# Fitting a nanobody to an acyl-CoA thioester hydrolase

How do you grip a surface that mixes greasy side chains with amides and charges? Nonpolar groups favor burial, but polar groups stripped of water need new partners. That was the problem on this bacterial acyl-CoA thioester hydrolase, where a helix ran beside a strand and loop.

The target: MNSRPMLVEKKIKVNAYDIDVMGIVSNIVYVRWFEDLRFLLLDQFWAYEDMLKLNQSPILSKTEIDYKRPLTILDNPVGELWISDLNKSRWTISIEIKSDGKLVCCGKQTGYFYDMNRKRPVPIPQELLQKYQNCLEESMV

The starting nanobody: DVQLQESGGGLVQAGGSLRLSCAASGSIDDLIAMGWWRQAPGKEREFVARIIVGSIITLADSVKGRFTISIDSAENTLALQMNRLKPEDTAVYYCFASDSRIYWGQGTQVTVSS

The predicted pose of the binder on its target:
């Protein structure tokens, strides 16, 4: 079973202006890193151009985040994001950020899709469901 | 949890037809796909057909034009219509369903005599 379908990974640069008065990465910066990872997922599996053709966009409705270890300017964290649940109406992603192999931060984000012309929620796009299903099926042999 | 029950297997002569059914029950509202895989003796399990919620249908090349997949959403019953059957279609046919997990039925035997 593929336990992390549609996984994406990115090396994260810690910038000096990410650091707060305590000498560690500010809590809000992690939320920006989650967003960067979501855009990486969309770029790989459902490109911005496809969203424009359908006039549909994912909408984030909930973020849960656990701060486990601080990061400093000297750290070289790696972020990982995958779709941990996908049904007809909602998506759920899970995120892990690690430094030197240790979990620094983890989170979950949940949302839906929105039609920008009709201004209403819509079901998860069929093409995304198919890609997710393909990833699940990679472990069925 | 999702429970799947296959039916409709059996023995048929080459060129004949069979219709397999798979009834889904339990926590089925979140299913995103249903379909069929098969396994012949001594071979690995192979994909036959899948339907994604909302109508995307995928068929294996070896069954295109001969097999048809459909779903009765009111009954939550998946069907596989198998026409012009060949001896190489002989296998145990497994229904599957998925949400973020994959569920399997117990399988039903299809035997095509030459």
């Amino acid at each position: 079973m593929n336990s992390r379908p549609m996984l994406v990974e990115k090396k994260i640069k810690v910038n000096a202006y990410d650091i707060d008065v305590m000498g560690i990465v500010s809590n809000i910066v992690y939320v920006r890193w989650f967003e960067d990872l979501r855009f990486l997922l969309l770029d790989q599996f459902w490109a911005y151009e496809d969203m424009l053709k359908l006039n549909q966009s994912p909408i984030l409705s909930k973020t849960e985040i656990d701060y486990k270890r601080p990061l400093t300017i000297l750290d070289n964290p790696v972020g990982e994001l995958w779709i941990s649940d996908l049904n007809k109406s909602r998506w759920t992603i899970s995120i892990e950020i690690k430094s030197d192999g240790k979990l620094v931060c983890c989170g979950k984000q949940t949302g839906y899709f929105y039609d920008m012309n009709r201004k209403r929620p819509v079901p998860i796009p069929q093409e995304l469901l198919q890609k997710y299903q393909n990833c699940l099926e990679e472990s069925m042999v | 949890d999702v429970q799947l029950q296959e039916s409709g297997g059996g023995l048929v002569q080459a060129g004949g037809s069979l219709r397999l059914s798979c009834a889904a029950s339990g926590s089925i509202d979140d299913l995103i796909a249903m379909g069929w895989w098969r396994q012949a003796p001594g071979k690995e399990r192979e994909f036959v057909a899948r339907i994604i919620v909302g109508s995307i249908i995928t068929l294996a090349d070896s069954v295109k034009g001969r097999f048809t997949i459909s779903i009765d959403s009111a009954e939550n019953t998946l069907a596989l219509q198998m026409n012009r059957l060949k001896p190489e279609d002989t296998a145990v046919y497994y229904c599957f369903a998925s949400d973020s997990r994959i569920y399997w039925g117990q399988g039903t035997q299809v035997t095509v005599s030459s």

All structures and outcomes here came from computation, with no assay behind them. Numbering is sequential along each chain. Replacements always refer to the binder, and the working design means the best so far.

## I52L + S100L

In this model, I52L + S100L appeared to leave the binder far worse at binding. Ile52 in CDR2 had rested against the target's Leu129, Gln130 and Gln133, and Ser100 in CDR3 against its Asp85. No reliable complex emerged. Altered branching at 52, or grease beside a carboxylate, might have been responsible.

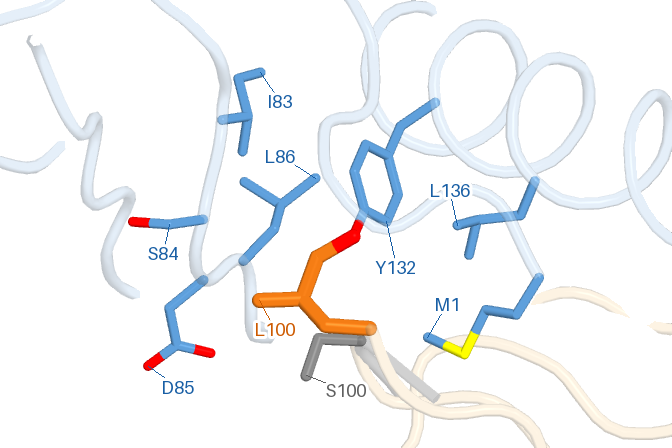
S100L near the target's Asp85 and Tyr132, with the old side chain gray, the new orange and target residues blue. The close-ups each come from a single predicted structure, whose polar contacts are dashed; the text follows the consensus of the predictions, so the two can differ.

## I56T + D99A

The predicted consequence of I56T + D99A was roughly preserved binding. In CDR2, threonine only grazed the target's Gln126 and Gln130, where isoleucine had packed. In CDR3, Ala99 gained a backbone hydrogen bond to the target's Tyr132. Loss and gain may have cancelled, and the starting sequence remained the working design.

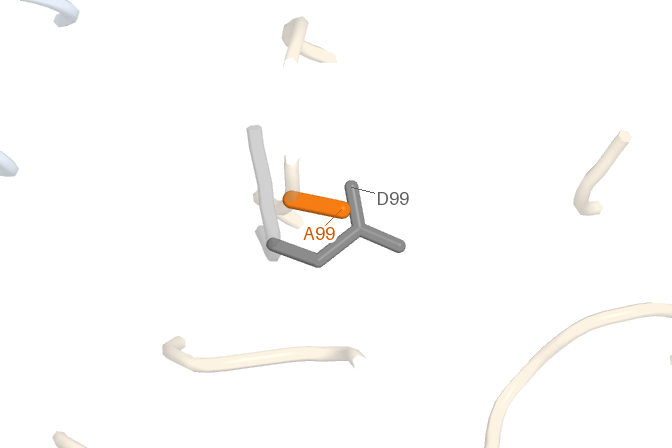
D99A, with no target residue near enough to draw.

## G54H + S100F

Much weaker binding was computed for G54H + S100F. Gly54 in CDR2 had skimmed the target's Gln126, and Ser100 had met its Asp85. With the variant's placement uncertain, I could only suspect that one or both rings were too bulky.

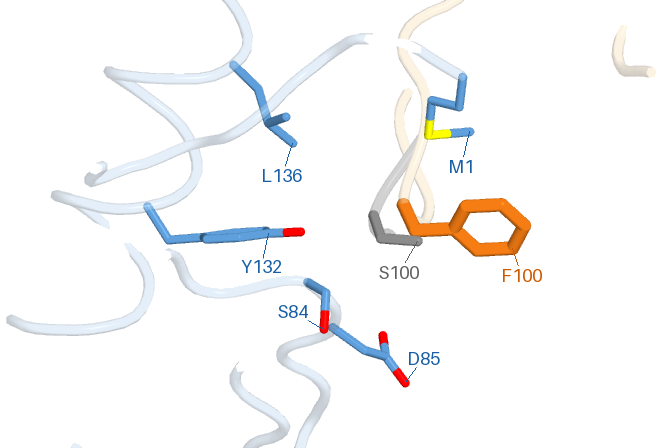
S100F near the target's Asp85, Tyr132 and Leu136.

## S98V + D99N

With S98V + D99N, binding was expected to fall sharply. Ser98 in CDR3 had hydrogen-bonded to the target's Gln133, while Asp99 made only glancing contacts. No dependable pose resulted. Valine's lack of a hydroxyl offered one explanation, though asparagine could have contributed.

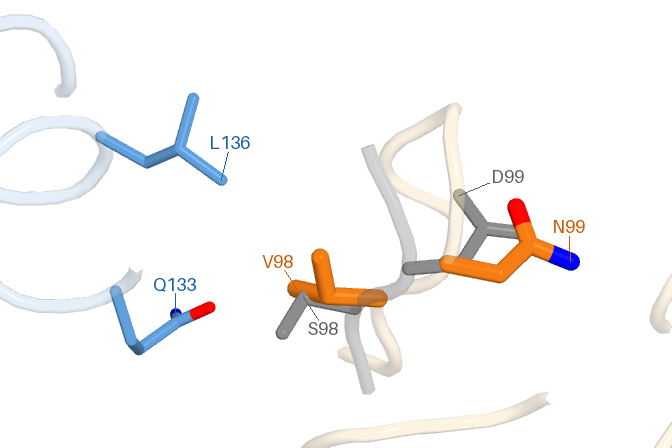
S98V + D99N beside the target's Gln133 and Leu136.

## D29Q + F96M

Per the model, D29Q + F96M probably boosted affinity. Position 29 in CDR1 merely brushed the target's Lys88, before and after. At the base of CDR3, Met96 gave up phenylalanine's packing on the target's Met140, while the binder's framework Trp37 gained contact with Glu137. These shifts did not clearly explain the gain. Both replacements entered the working design.

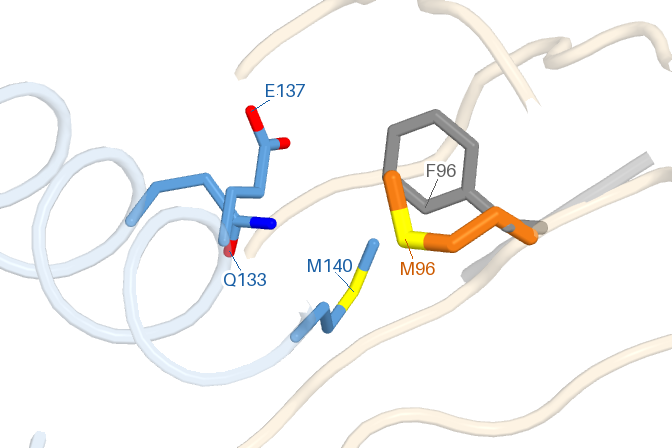
F96M near the target's Gln133, Glu137 and Met140.

## R50Y + D99W

R50Y + D99W appeared to make a far poorer binder in the model. Arg50 in CDR2 had formed a salt bridge with the target's Glu137 and a hydrogen bond with its Asn134. Tyrosine could not supply that charge, and tryptophan added bulk at the lightly engaged position 99. Either might explain why no trustworthy complex formed.

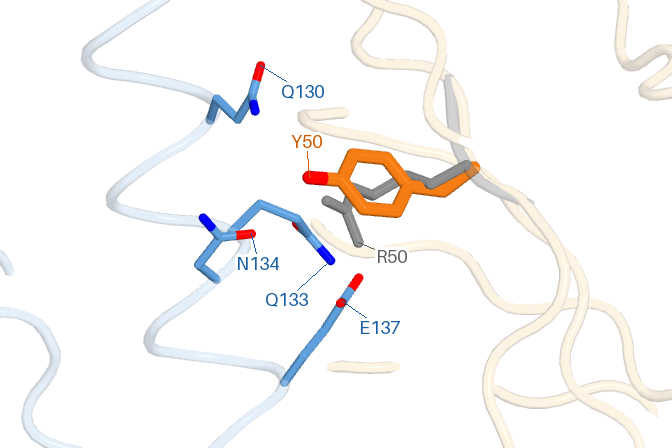
R50Y laid onto the earlier design's pose, near the target's Asn134 and Glu137.

## I32V + M96F + D99L

The modelled consequence of I32V + M96F + D99L was greatly weakened binding. Ile32 in CDR1 had bridged the target's loop and helix, touching Asn87, Leu129 and Tyr132, while Met96 and Asp99 contributed little contact. Without a credible pose, the cause stayed unresolved.

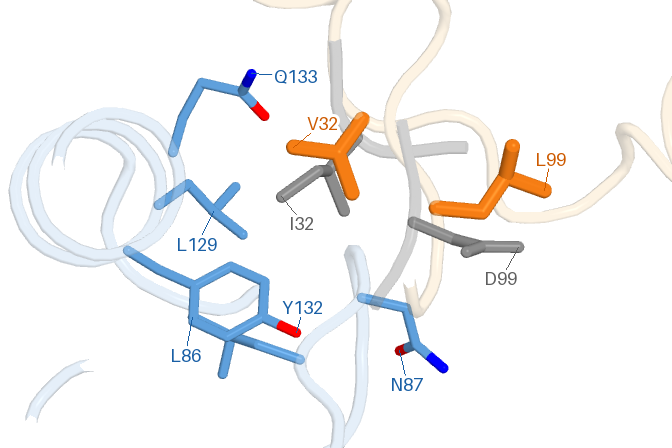
I32V + D99L near the target's Asn87, Leu129 and Tyr132.

## I32V + I56T

For I32V + I56T, the computation gave weaker binding. Valine, one carbon shorter, kept the target's Asn87 and Leu129 but lost Tyr132. Thr56 traded packing on the target's Gln126 for a hydrogen bond. Since I56T had been tolerated alongside D99A, the lost aromatic contact seemed the likelier cost here.

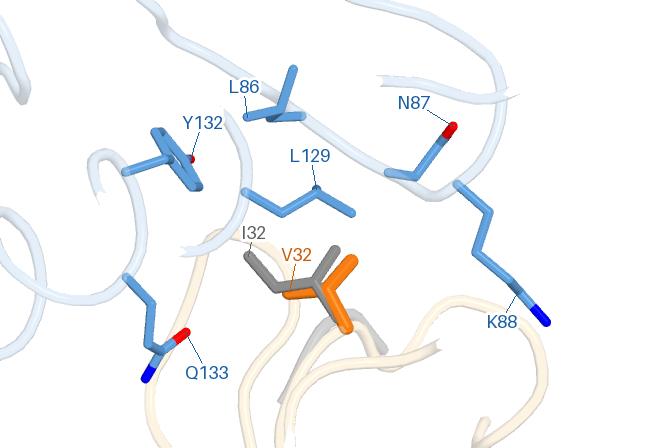
I32V among the target's Asn87, Leu129 and Tyr132.

## I32V + D99L

Given I32V + D99L, binding was expected to drop far below the working design's. Once more, shortening the well-packed Ile32 and turning the peripheral Asp99 greasy yielded no convincing complex. This time Met96 was retained, so phenylalanine there was not needed for the collapse.

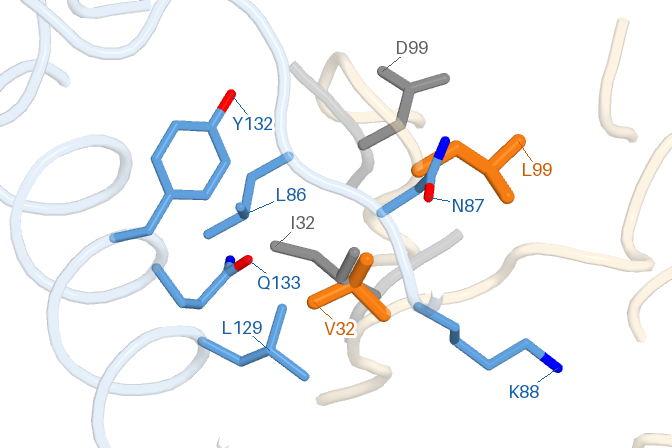
I32V + D99L beside the target's Leu86, Asn87 and Tyr132.

## I32V + V53G + D99L

According to the model, I32V + V53G + D99L probably raised affinity. Notice that only V53G, in CDR2, separated this variant from the previous one.

Val53 had packed on the target's Lys88, with a backbone hydrogen bond to Gln126. Gly53 instead bonded through its backbone to Lys88, as did the binder's Gln29 and Asp30, while its Ser55 bonded to Gln126. Val32 packed against the target's Leu86, Leu129 and Tyr132. Leu99 lay against Asn87 and made a backbone hydrogen bond to Tyr132. Arg50 kept its salt bridge but shed its other contacts.

Removing the side chain at 53 plausibly let the loops settle differently, accommodating the other two replacements. All three were carried forward.

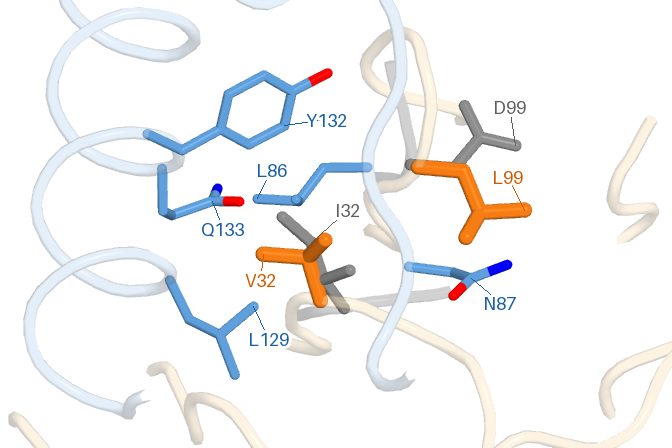
I32V + D99L with the target's Leu86, Asn87, Leu129 and Tyr132.

## I52L + G53V

I52L + G53V left the binder looking far worse in the model, with no reliable pose. Ile52 had packed along the target's helix, and Gly53 had bonded to its Lys88. Restoring valine recreated a trio at 32, 53 and 99 that had already fared badly, so I52L could not be blamed separately.

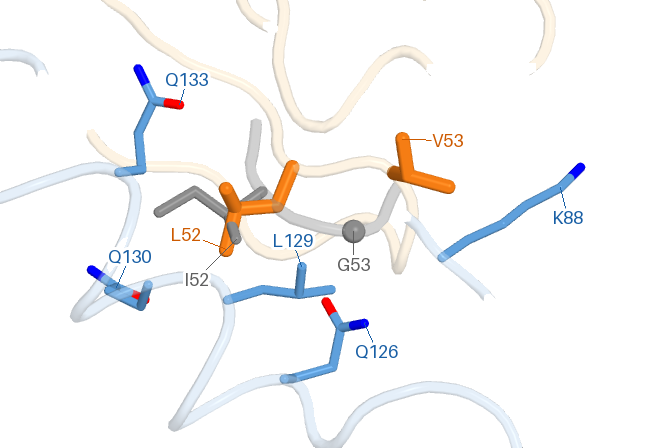
I52L + G53V near the target's Lys88, Leu129, Gln130 and Gln133.

## V32G + L99I + S100M

The predicted result of V32G + L99I + S100M was severely weakened binding. All three original residues had engaged the target's Tyr132, Val32 by packing and the others through their backbones. No pose was dependable. Stripping away one side chain while reshaping two others may have dismantled that cluster.

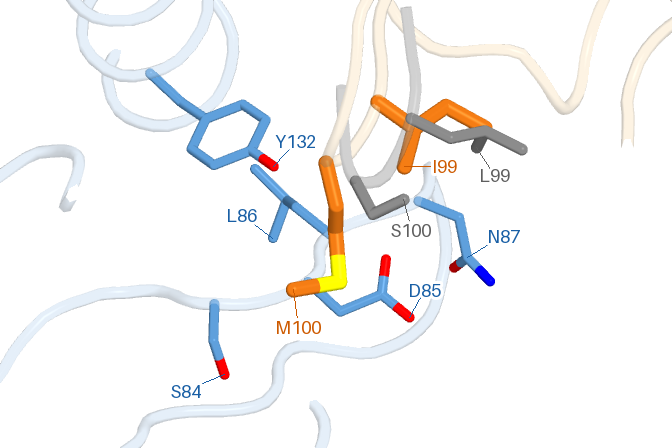
S100M + L99I laid onto the earlier design's pose, near the target's Asp85, Asn87 and Tyr132.

## Q29D + M96F

Tighter binding was computed for Q29D + M96F, which restored two starting residues. Asp29 lost glutamine's backbone hydrogen bond to the target's Lys88, and Phe96, like methionine, only grazed Gln133 and Glu137. The contacts did not explain the gain, though attraction between aspartate and lysine was conceivable. Both replacements were kept: the preference at this pair had reversed with its surroundings.

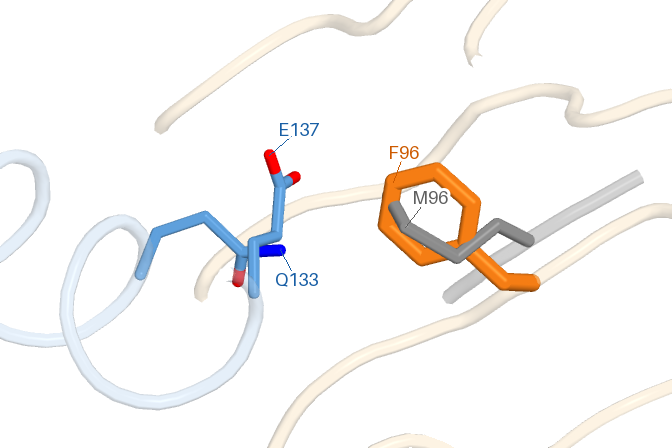
M96F beside the target's Gln133 and Glu137.

## A33P + I56L + S98G

For A33P + I56L + S98G, binding was expected to decrease steeply. Ala33 in CDR1 and Ser98 had both engaged the target's Gln133, and Ile56 its Gln126. The variant could not be placed with confidence. Proline's backbone constraint or the missing hydroxyl might have upset the fit around Gln133.

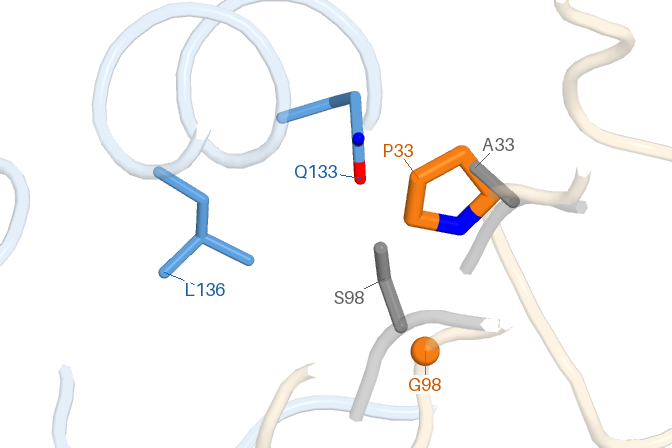
A33P + S98G laid onto the earlier design's pose, near the target's Gln133 and Leu136.

## L31I + S98T + I102F

By the model's reckoning, L31I + S98T + I102F probably lowered affinity greatly, leaving no credible pose. Leu31 in CDR1 had brushed the target's Lys88, Ser98 had bonded to Gln133, and Ile102 in CDR3 had packed on Leu136, Glu137 and Met140. Threonine retained a hydroxyl, so crowding from its methyl, or from phenylalanine, was a possible cause.

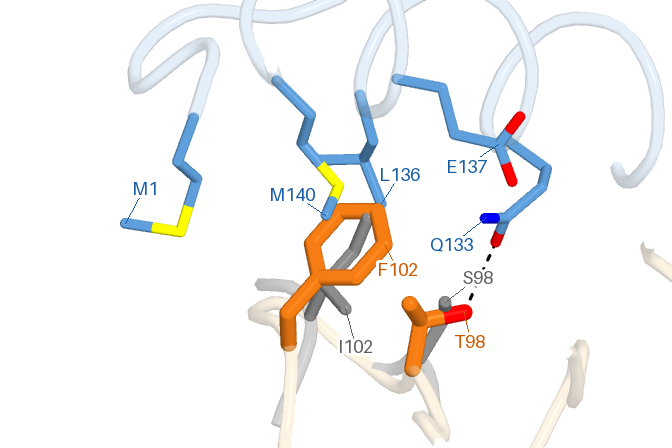
I102F + S98T near the target's Gln133, Leu136, Glu137 and Met140.

## What this target wanted

The best design came from the Q29D + M96F trial and differed from the start only by I32V + V53G + D99L. Its interface was confidently modelled, and its predicted binding was far better than the start's.

The final sequence: DVQLQESGGGLVQAGGSLRLSCAASGSIDDLVAMGWWRQAPGKEREFVARIIGGSIITLADSVKGRFTISIDSAENTLALQMNRLKPEDTAVYYCFASLSRIYWGQGTQVTVSS

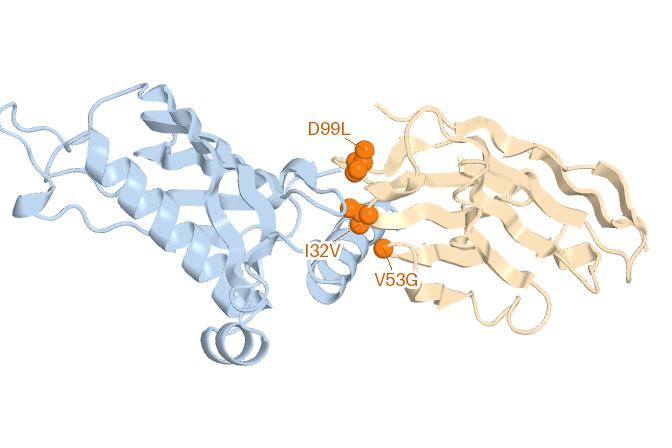
The final complex, with the target pale blue, the binder pale orange and side chains changed from the start as orange spheres.

Along the target's helix, the predictions favored nonpolar packing: the binder's Val32 on Leu129 and Tyr132, Ile52 on Leu129, Gln130 and Gln133, and Trp37, Ile102 and Trp104 around Met140. Polar partners completed the fit, with the binder's Arg50 pairing with Glu137, Ser55 with Gln126 and Ser98 with Gln133. Backbone hydrogen bonds tied the binder's Asp30 and Gly53 to Lys88, and its Leu99 and Ser100 to Tyr132.

The predictions argued against bulk at 100, replacing Ser98 or Ile52, and losing the charge at 50, although each was tried only alongside other replacements. Most clearly, they favored Val32 and Leu99 together only when glycine occupied position 53.